Client: How does a binder cover exposed aromatic rings and a glycine-rich loop while accommodating the acidic side chains beside them? That is the problem at this site on a 4Fe4S-binding SPASM domain-containing protein from Eubacteriales.

Target: MDDDLWYCPATEKEIDWGLCWEYCFVDIGGPIDTAYELKRWIEVTKKFNDIKEFHKVCEKCIHCQWTN

Starting minibinder: SELDEEEREEYVRKKLSGYWDRFKKEDKEIMDSIKENPESVEEAFEEATDEIVEEAREEFPDEEDEEVVEQFEENIYSAKNRLIEIAKKKAKS

Co-folded model of the target and the binder:
Amino acid sequence: MDDDLWYCPATEKEIDWGLCWEYCFVDIGGPIDTAYELKRWIEVTKKFNDIKEFHKVCEKCIHCQWTN
Amino acid sequence: SELDEEEREEYVRKKLSGYWDRFKKEDKEIMDSIKENPESVEEAFEEATDEIVEEAREEFPDEEDEEVVEQFEENIYSAKNRLIEIAKKKAKS
Repeated sequence: MDDDLWYCPATEKEIDWGLCWEYCFVDIGGPIDTAYELKRWIEVTKKFNDIKEFHKVCEKCIHCQWTN
Repeated sequence: SELDEEEREEYVRKKLSGYWDRFKKEDKEIMDSIKENPESVEEAFEEATDEIVEEAREEFPDEEDEEVVEQFEENIYSAKNRLIEIAKKKAKS
């Protein structure tokens, strides 16, 4: 059974908890494929300067159990 | 052929994604249990990570895979350490 989707304010789209987990751990041991994909997404969209700024949104997200 | 080595690396990384999936699910379970069992969460993260690393090294024991597996090991232990830090903060609140 697939996990429920919820809105990710950082990417501005619905993602499942598993992708939320992967995004939260980019650069600190998360899956390498996801790190590559997210970093390219950041470069293409220019919504964030880097992963650190992306993670600041995750820290305030009510769905993210991995940061606070 | 030149692409065989890059294809091998990508293949191994894809297989290691399965171990990341398992780690991710175990992390959720452990984090969900913090308020009930705060004393045991650090040990739980340590055990889950050690088991996954051991299995990954058993699956890819060859010298040609060593660099990718070592990177995976370093990354997943870094994630474990971050999770332990987060768990300690959550247990305090």

Consultant: The 93-residue binder meets the site with helices 1 and 3. All structures and changes in binding here are computed predictions, unconfirmed by experiment.

Client: Trial 1 makes the binder replacements D21->I, L83->Y and I86->K. What happens?

Consultant: They are expected to hurt. In the parent, meaning the best design so far, D21 lies near the target's like-charged E22, while L83 and I86 cover target F25 and W66. Lysine may suit that ring poorly, but the variant cannot be placed reliably.

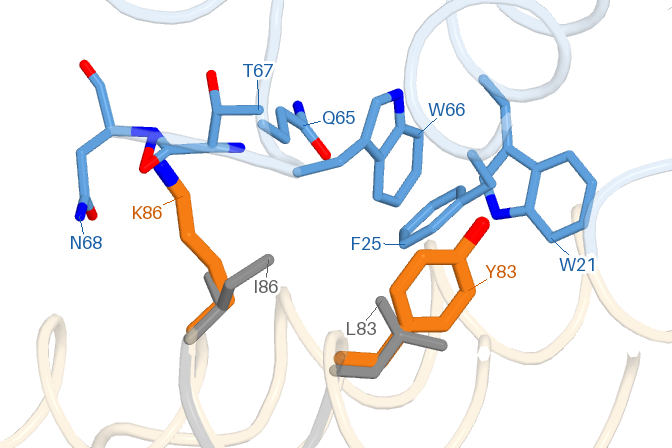
I86->K and L83->Y are overlaid on the parent's pose near target W21, F25 and W66, with old side chains gray, new ones orange and target residues blue. Dashes in these pictures mark polar contacts in a single prediction; only those that persist from model to model count as bonds in the text.

Client: What about K28->I, R82->I and K90->L in trial 2?

Consultant: This set is also expected to hurt. The parent rests K28 on target W17 and R82 on target F25, with K90 grazing target Q65. The new contacts are too uncertain to explain the result.

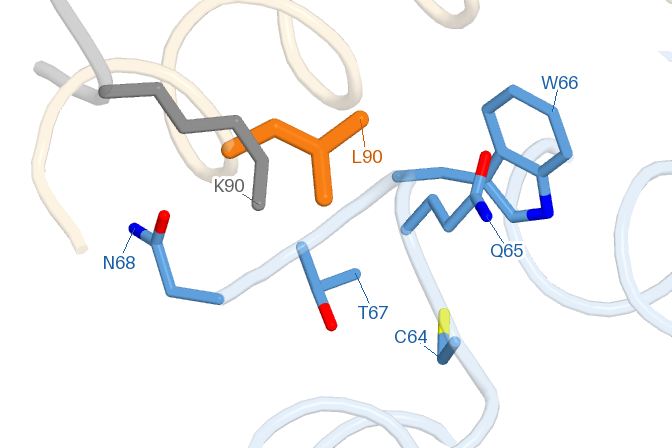
K90->L is overlaid on the parent's pose near target Q65 and W66.

Client: Trial 3 tries D21->F, M31->I and L83->M.

Consultant: Expect that to hurt badly. M31 and L83 originally lie against target W66 and F25, respectively. Reshaping both may spoil the fit, though no dependable pose supports this.

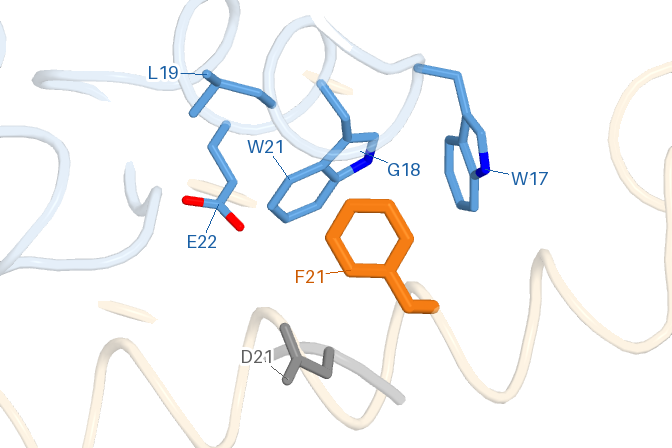
D21->F is overlaid on the parent's pose near target W21 and E22.

Client: And trial 4, with D27->F, N75->T and A79->L?

Consultant: The combination is expected to hurt. In the parent, D27 hydrogen-bonds to target W21, N75 skims target I28 and G29, and A79 meets target F25. Phenylalanine cannot make that bond, but where the variant sits is unclear.

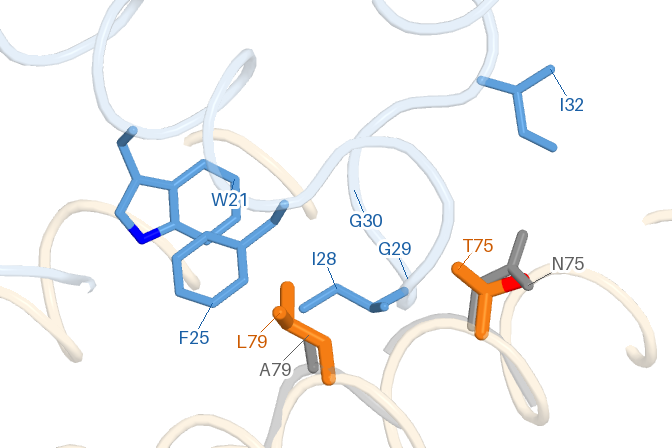
N75->T and A79->L are overlaid on the parent's pose near target F25, I28 and G29.

Client: Trial 5 pairs S33->E in helix 1 with E54->A in helix 2.

Consultant: The pair is expected to hurt. Neither original residue has a lasting target contact, and the variant's placement is uncertain, so the contacts offer no explanation.

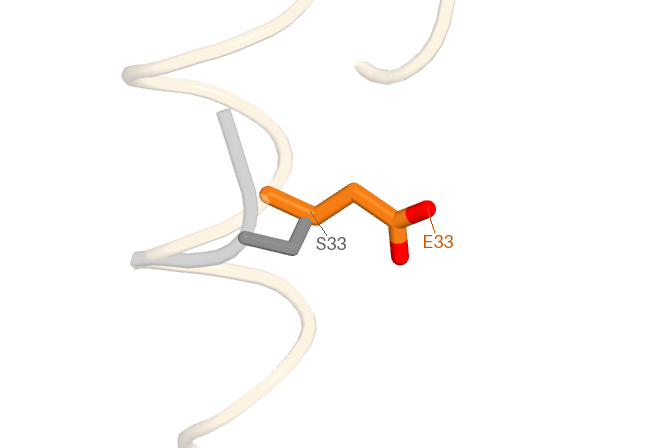
S33->E is overlaid on the parent's pose, with no target residue near enough to draw.

Client: How do S17->N, N75->S and A79->I fare in trial 6?

Consultant: They are expected to help, and all carry forward. Where alanine reaches only target F25, I79 spans target W21, F25 and I28, plausibly filling a hydrophobic gap. S75 turns a glancing contact into a hydrogen bond to the target's I28 backbone and packing against its G29. Residue 17 stays peripheral, moving from target D33 to target P31 and I32. Binder K28 and D32 also gain hydrogen bonds to target Q65. No single replacement can take the credit.

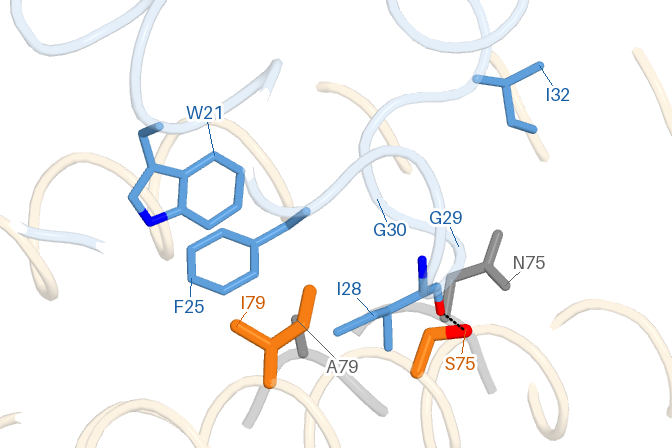
A79->I and N75->S appear with target W21, F25, I28 and G29.

Client: Trial 7 introduces F23->M, R82->I and K90->R.

Consultant: These are expected to hurt considerably. The parent sets F23 against target W21, R82 against target F25 and I28, and K90 against target Q65. Disturbing two contacts with aromatic rings may be costly, but there is no trustworthy new pose.

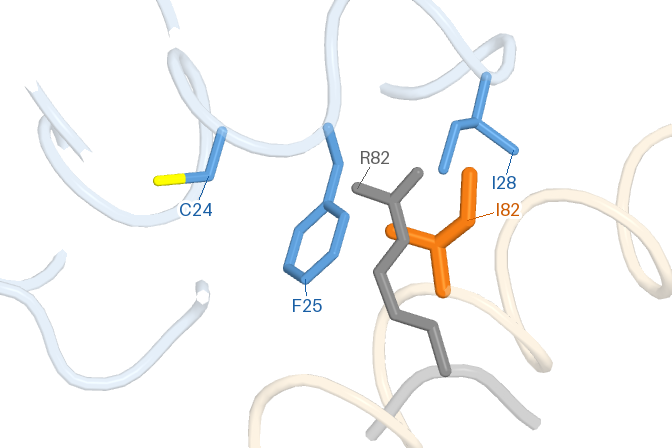
R82->I is overlaid on the parent's pose near target C24, F25 and I28.

Client: What of L16->Y and D27->S in trial 8?

Consultant: This helix 1 pair is expected to help and joins the parent. Serine keeps the hydrogen bond to target W21, though not aspartate's packing on target W21 and W66. Shedding a negative charge may suit this acidic target. Residue 16 has no steady contact before or after. Nearby, R13 gains a salt bridge to target D33 and N17 bonds to the target's I32 backbone, while a few contacts lapse, including D32's bond to target Q65.

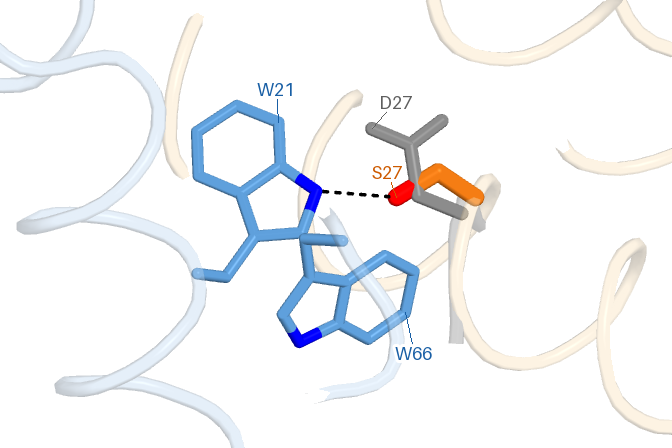
D27->S appears with target W21 and W66.

Client: Trial 9 combines D21->Y, S75->N and K90->R.

Consultant: Together they are expected to help, giving a new parent. Y21 lies on target P31, where aspartate has no stable contact; aromatic rings often pack well on proline. R90 replaces lysine's faint touch with hydrogen bonds to the backbone of target C64 and Q65, a natural role for arginine's multiple donors. The restored N75 keeps serine's bond to target I28, and R13 and Y16 settle against target I32. The individual contributions remain unresolved.

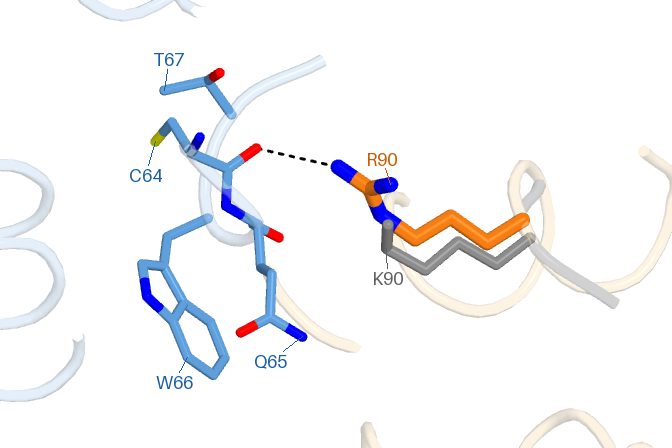
K90->R appears with target C64, Q65 and W66.

Client: And F23->M, K25->F and I86->V in trial 10?

Consultant: They are expected to hurt. M23 still meets target W21, F25 sits more fully on target W17 than lysine does, and V86 adds target N68 to its neighbors. However, Y16 leaves target I32 and W20 leaves target W21, which may outweigh the additions.

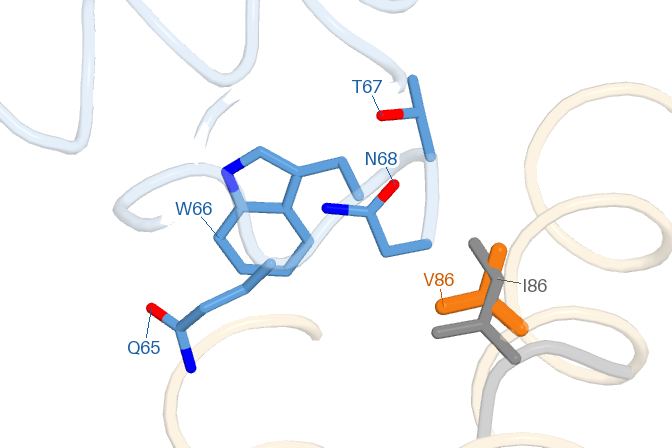
I86->V appears with target W66, T67 and N68.

Client: Trial 11 uses K25->F, E66->R and R82->I.

Consultant: Little difference is expected, so the parent stays. Binder F25 gains packing on target W17, while I82 keeps target F25 but loses target I28. Binder position 66 has no steady contact either way, and some helix 1 packing disappears. Gains and losses may cancel.

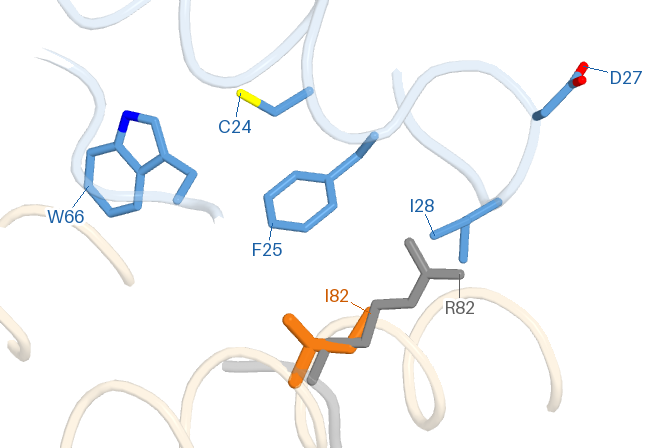
R82->I appears with target F25, I28 and W66.

Client: What do F23->M and I86->V do by themselves in trial 12?

Consultant: The pair is expected to hurt, as it is with K25->F. M23 retains target W21, and V86 retains target W66 and T67 while adding target N68, but R90 loses its bond to the target's Q65 backbone. Keeping the same neighbors may not mean fitting them equally well.

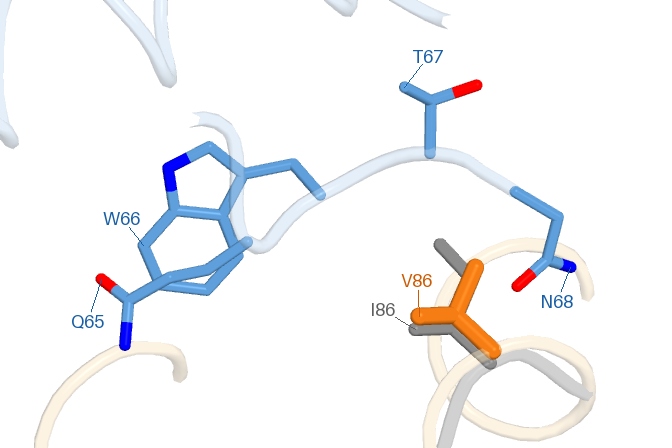
I86->V appears with target Q65, W66, T67 and N68.

Client: Trial 13 brings K24->E and K89->P.

Consultant: That is expected to hurt severely. K24's salt bridge to target E22 becomes a meeting of two negative charges, and its packing on target W17 goes. P89 loses lysine's slight contact with target N68 and may distort the end of helix 3. Either replacement could contribute.

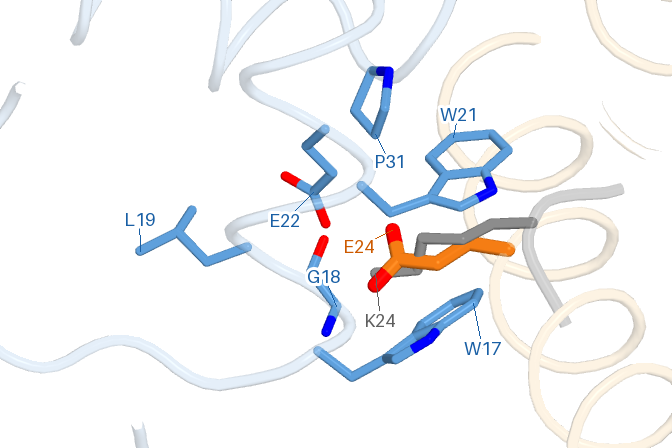
K24->E appears with target W17, W21 and E22.

Client: How about W20->A and K89->R in trial 14?

Consultant: Expect them to hurt. W20 stretches across target W21, G29, G30 and P31, whereas alanine reaches only the proline. Glycines leave backbone exposed for a broad ring to cover, so losing that cover probably matters. R89, like lysine, only brushes target N68, and K28, N75 and R90 each lose a hydrogen bond.

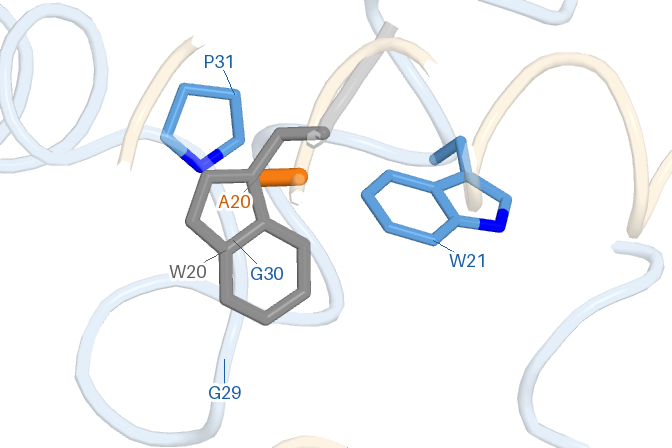
W20->A appears with target W21, G29, G30 and P31.

Client: Trial 15 joins R82->I to K89->R.

Consultant: This too is expected to hurt. R89 gains a bond to the target's T67 backbone, but I82 gives up target I28, and R13, Y16 and W20 lose packing. The same losses occur in the neutral trial 11, so they don't fully explain the outcome.

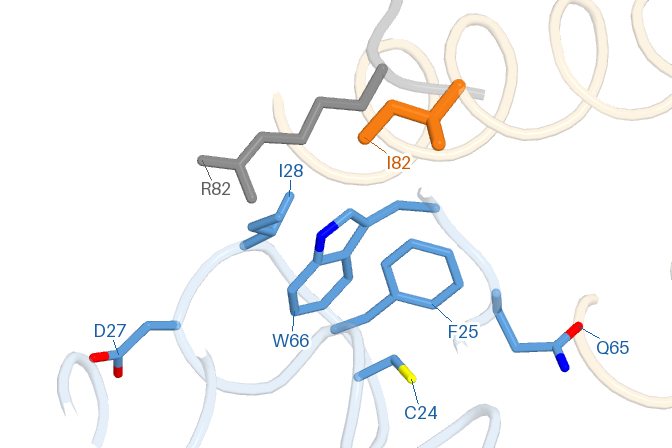
R82->I appears with target F25, I28 and W66.

Client: And trial 16, with W20->A, D65->N and R82->I?

Consultant: The trio is expected to hurt greatly. A20 again retains only target P31, I82 trades target I28 for target W66, and binder position 65 stays out of contact. N75 also loses its bond to target I28. Loosening that loop's contacts with both helices may explain the large drop.

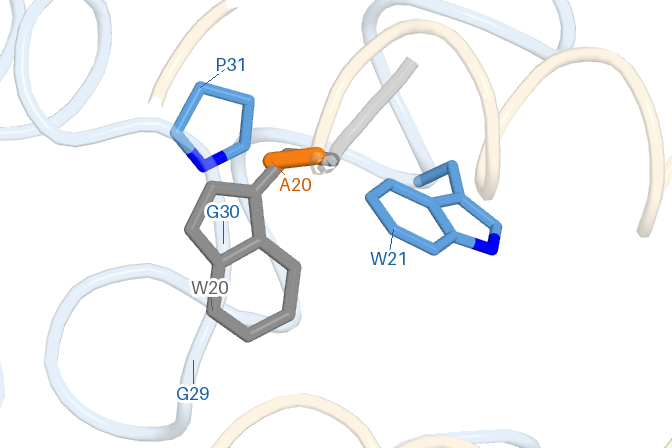
W20->A appears beside target W21 and the target's G29 to P31 stretch.

Client: Trial 17 has W20->F and K89->Y.

Consultant: They are expected to hurt a great deal. Phenylalanine keeps target G30 and P31 but misses target W21 and G29, while residue 89 still only grazes target N68. The smaller ring may be inadequate, although the contacts don't explain a larger drop than with alanine in trial 14.

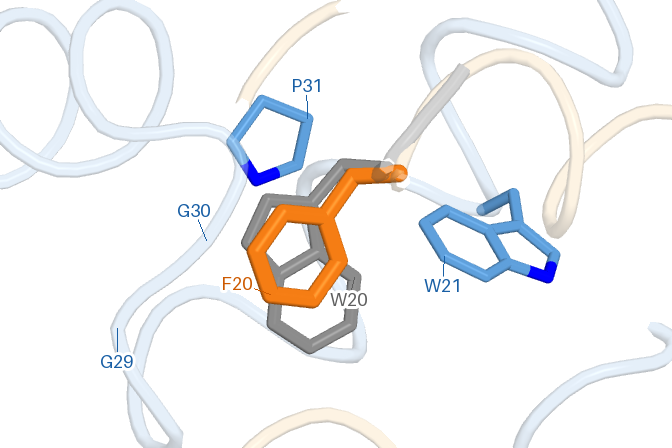
W20->F appears with target W21, G29, G30 and P31.

Client: What follows from K35->V and I86->V in trial 18?

Consultant: These replacements are expected to hurt. Residue 35 has no steady contact in either form. V86 keeps target T67 but loses target W66, and the links from R13 to target D33 and R90 to the target's Q65 backbone break. Valine may fill the space less well, though it does reach that tryptophan in trials 10 and 12.

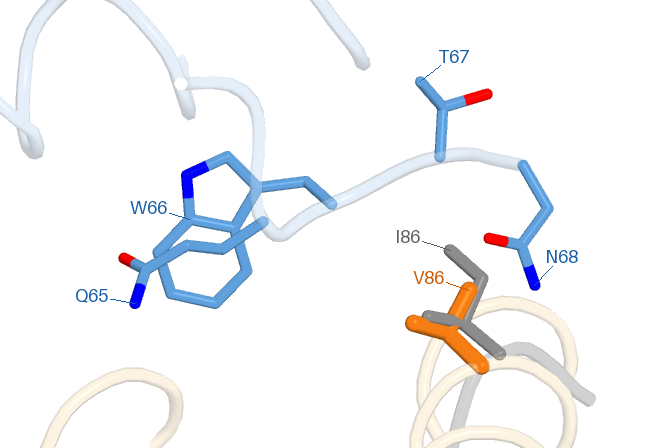
I86->V appears with target Q65, W66 and T67.

Client: Which design is best overall?

Consultant: The one from trial 9, predicted to bind far better than the start. It carries L16->Y, S17->N, D21->Y, D27->S, A79->I and K90->R.

Final sequence: SELDEEEREEYVRKKYNGYWYRFKKESKEIMDSIKENPESVEEAFEEATDEIVEEAREEFPDEEDEEVVEQFEENIYSIKNRLIEIAKKRAKS

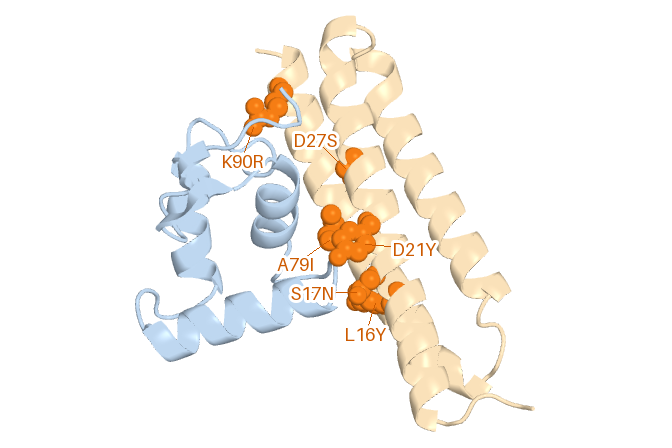
The final complex shows the target in pale blue and the binder in pale orange, with side chains that differ from the start as orange spheres.

Client: So what does this target want from a binder?

Consultant: The predictions favor broad packing edged with well-placed polar groups. On helix 1, that means tryptophan at 20 across the target's W21 and glycine loop, tyrosine at 21 on target P31, and phenylalanine at 23 and a small polar residue at 27 beside target W21. Positive charges at 13 and 24 pair with target D33 and E22.

On helix 3, they favor isoleucine at 79 and 86 against target F25 and W66, asparagine or serine at 75 for the target's I28 backbone, and arginine at 90 for the backbone of target C64 and Q65.

They argue against shrinking binder residues 20 or 86, methionine at 23, and an acid at 24. Because the replacements come in groups, each of these preferences remains an inference.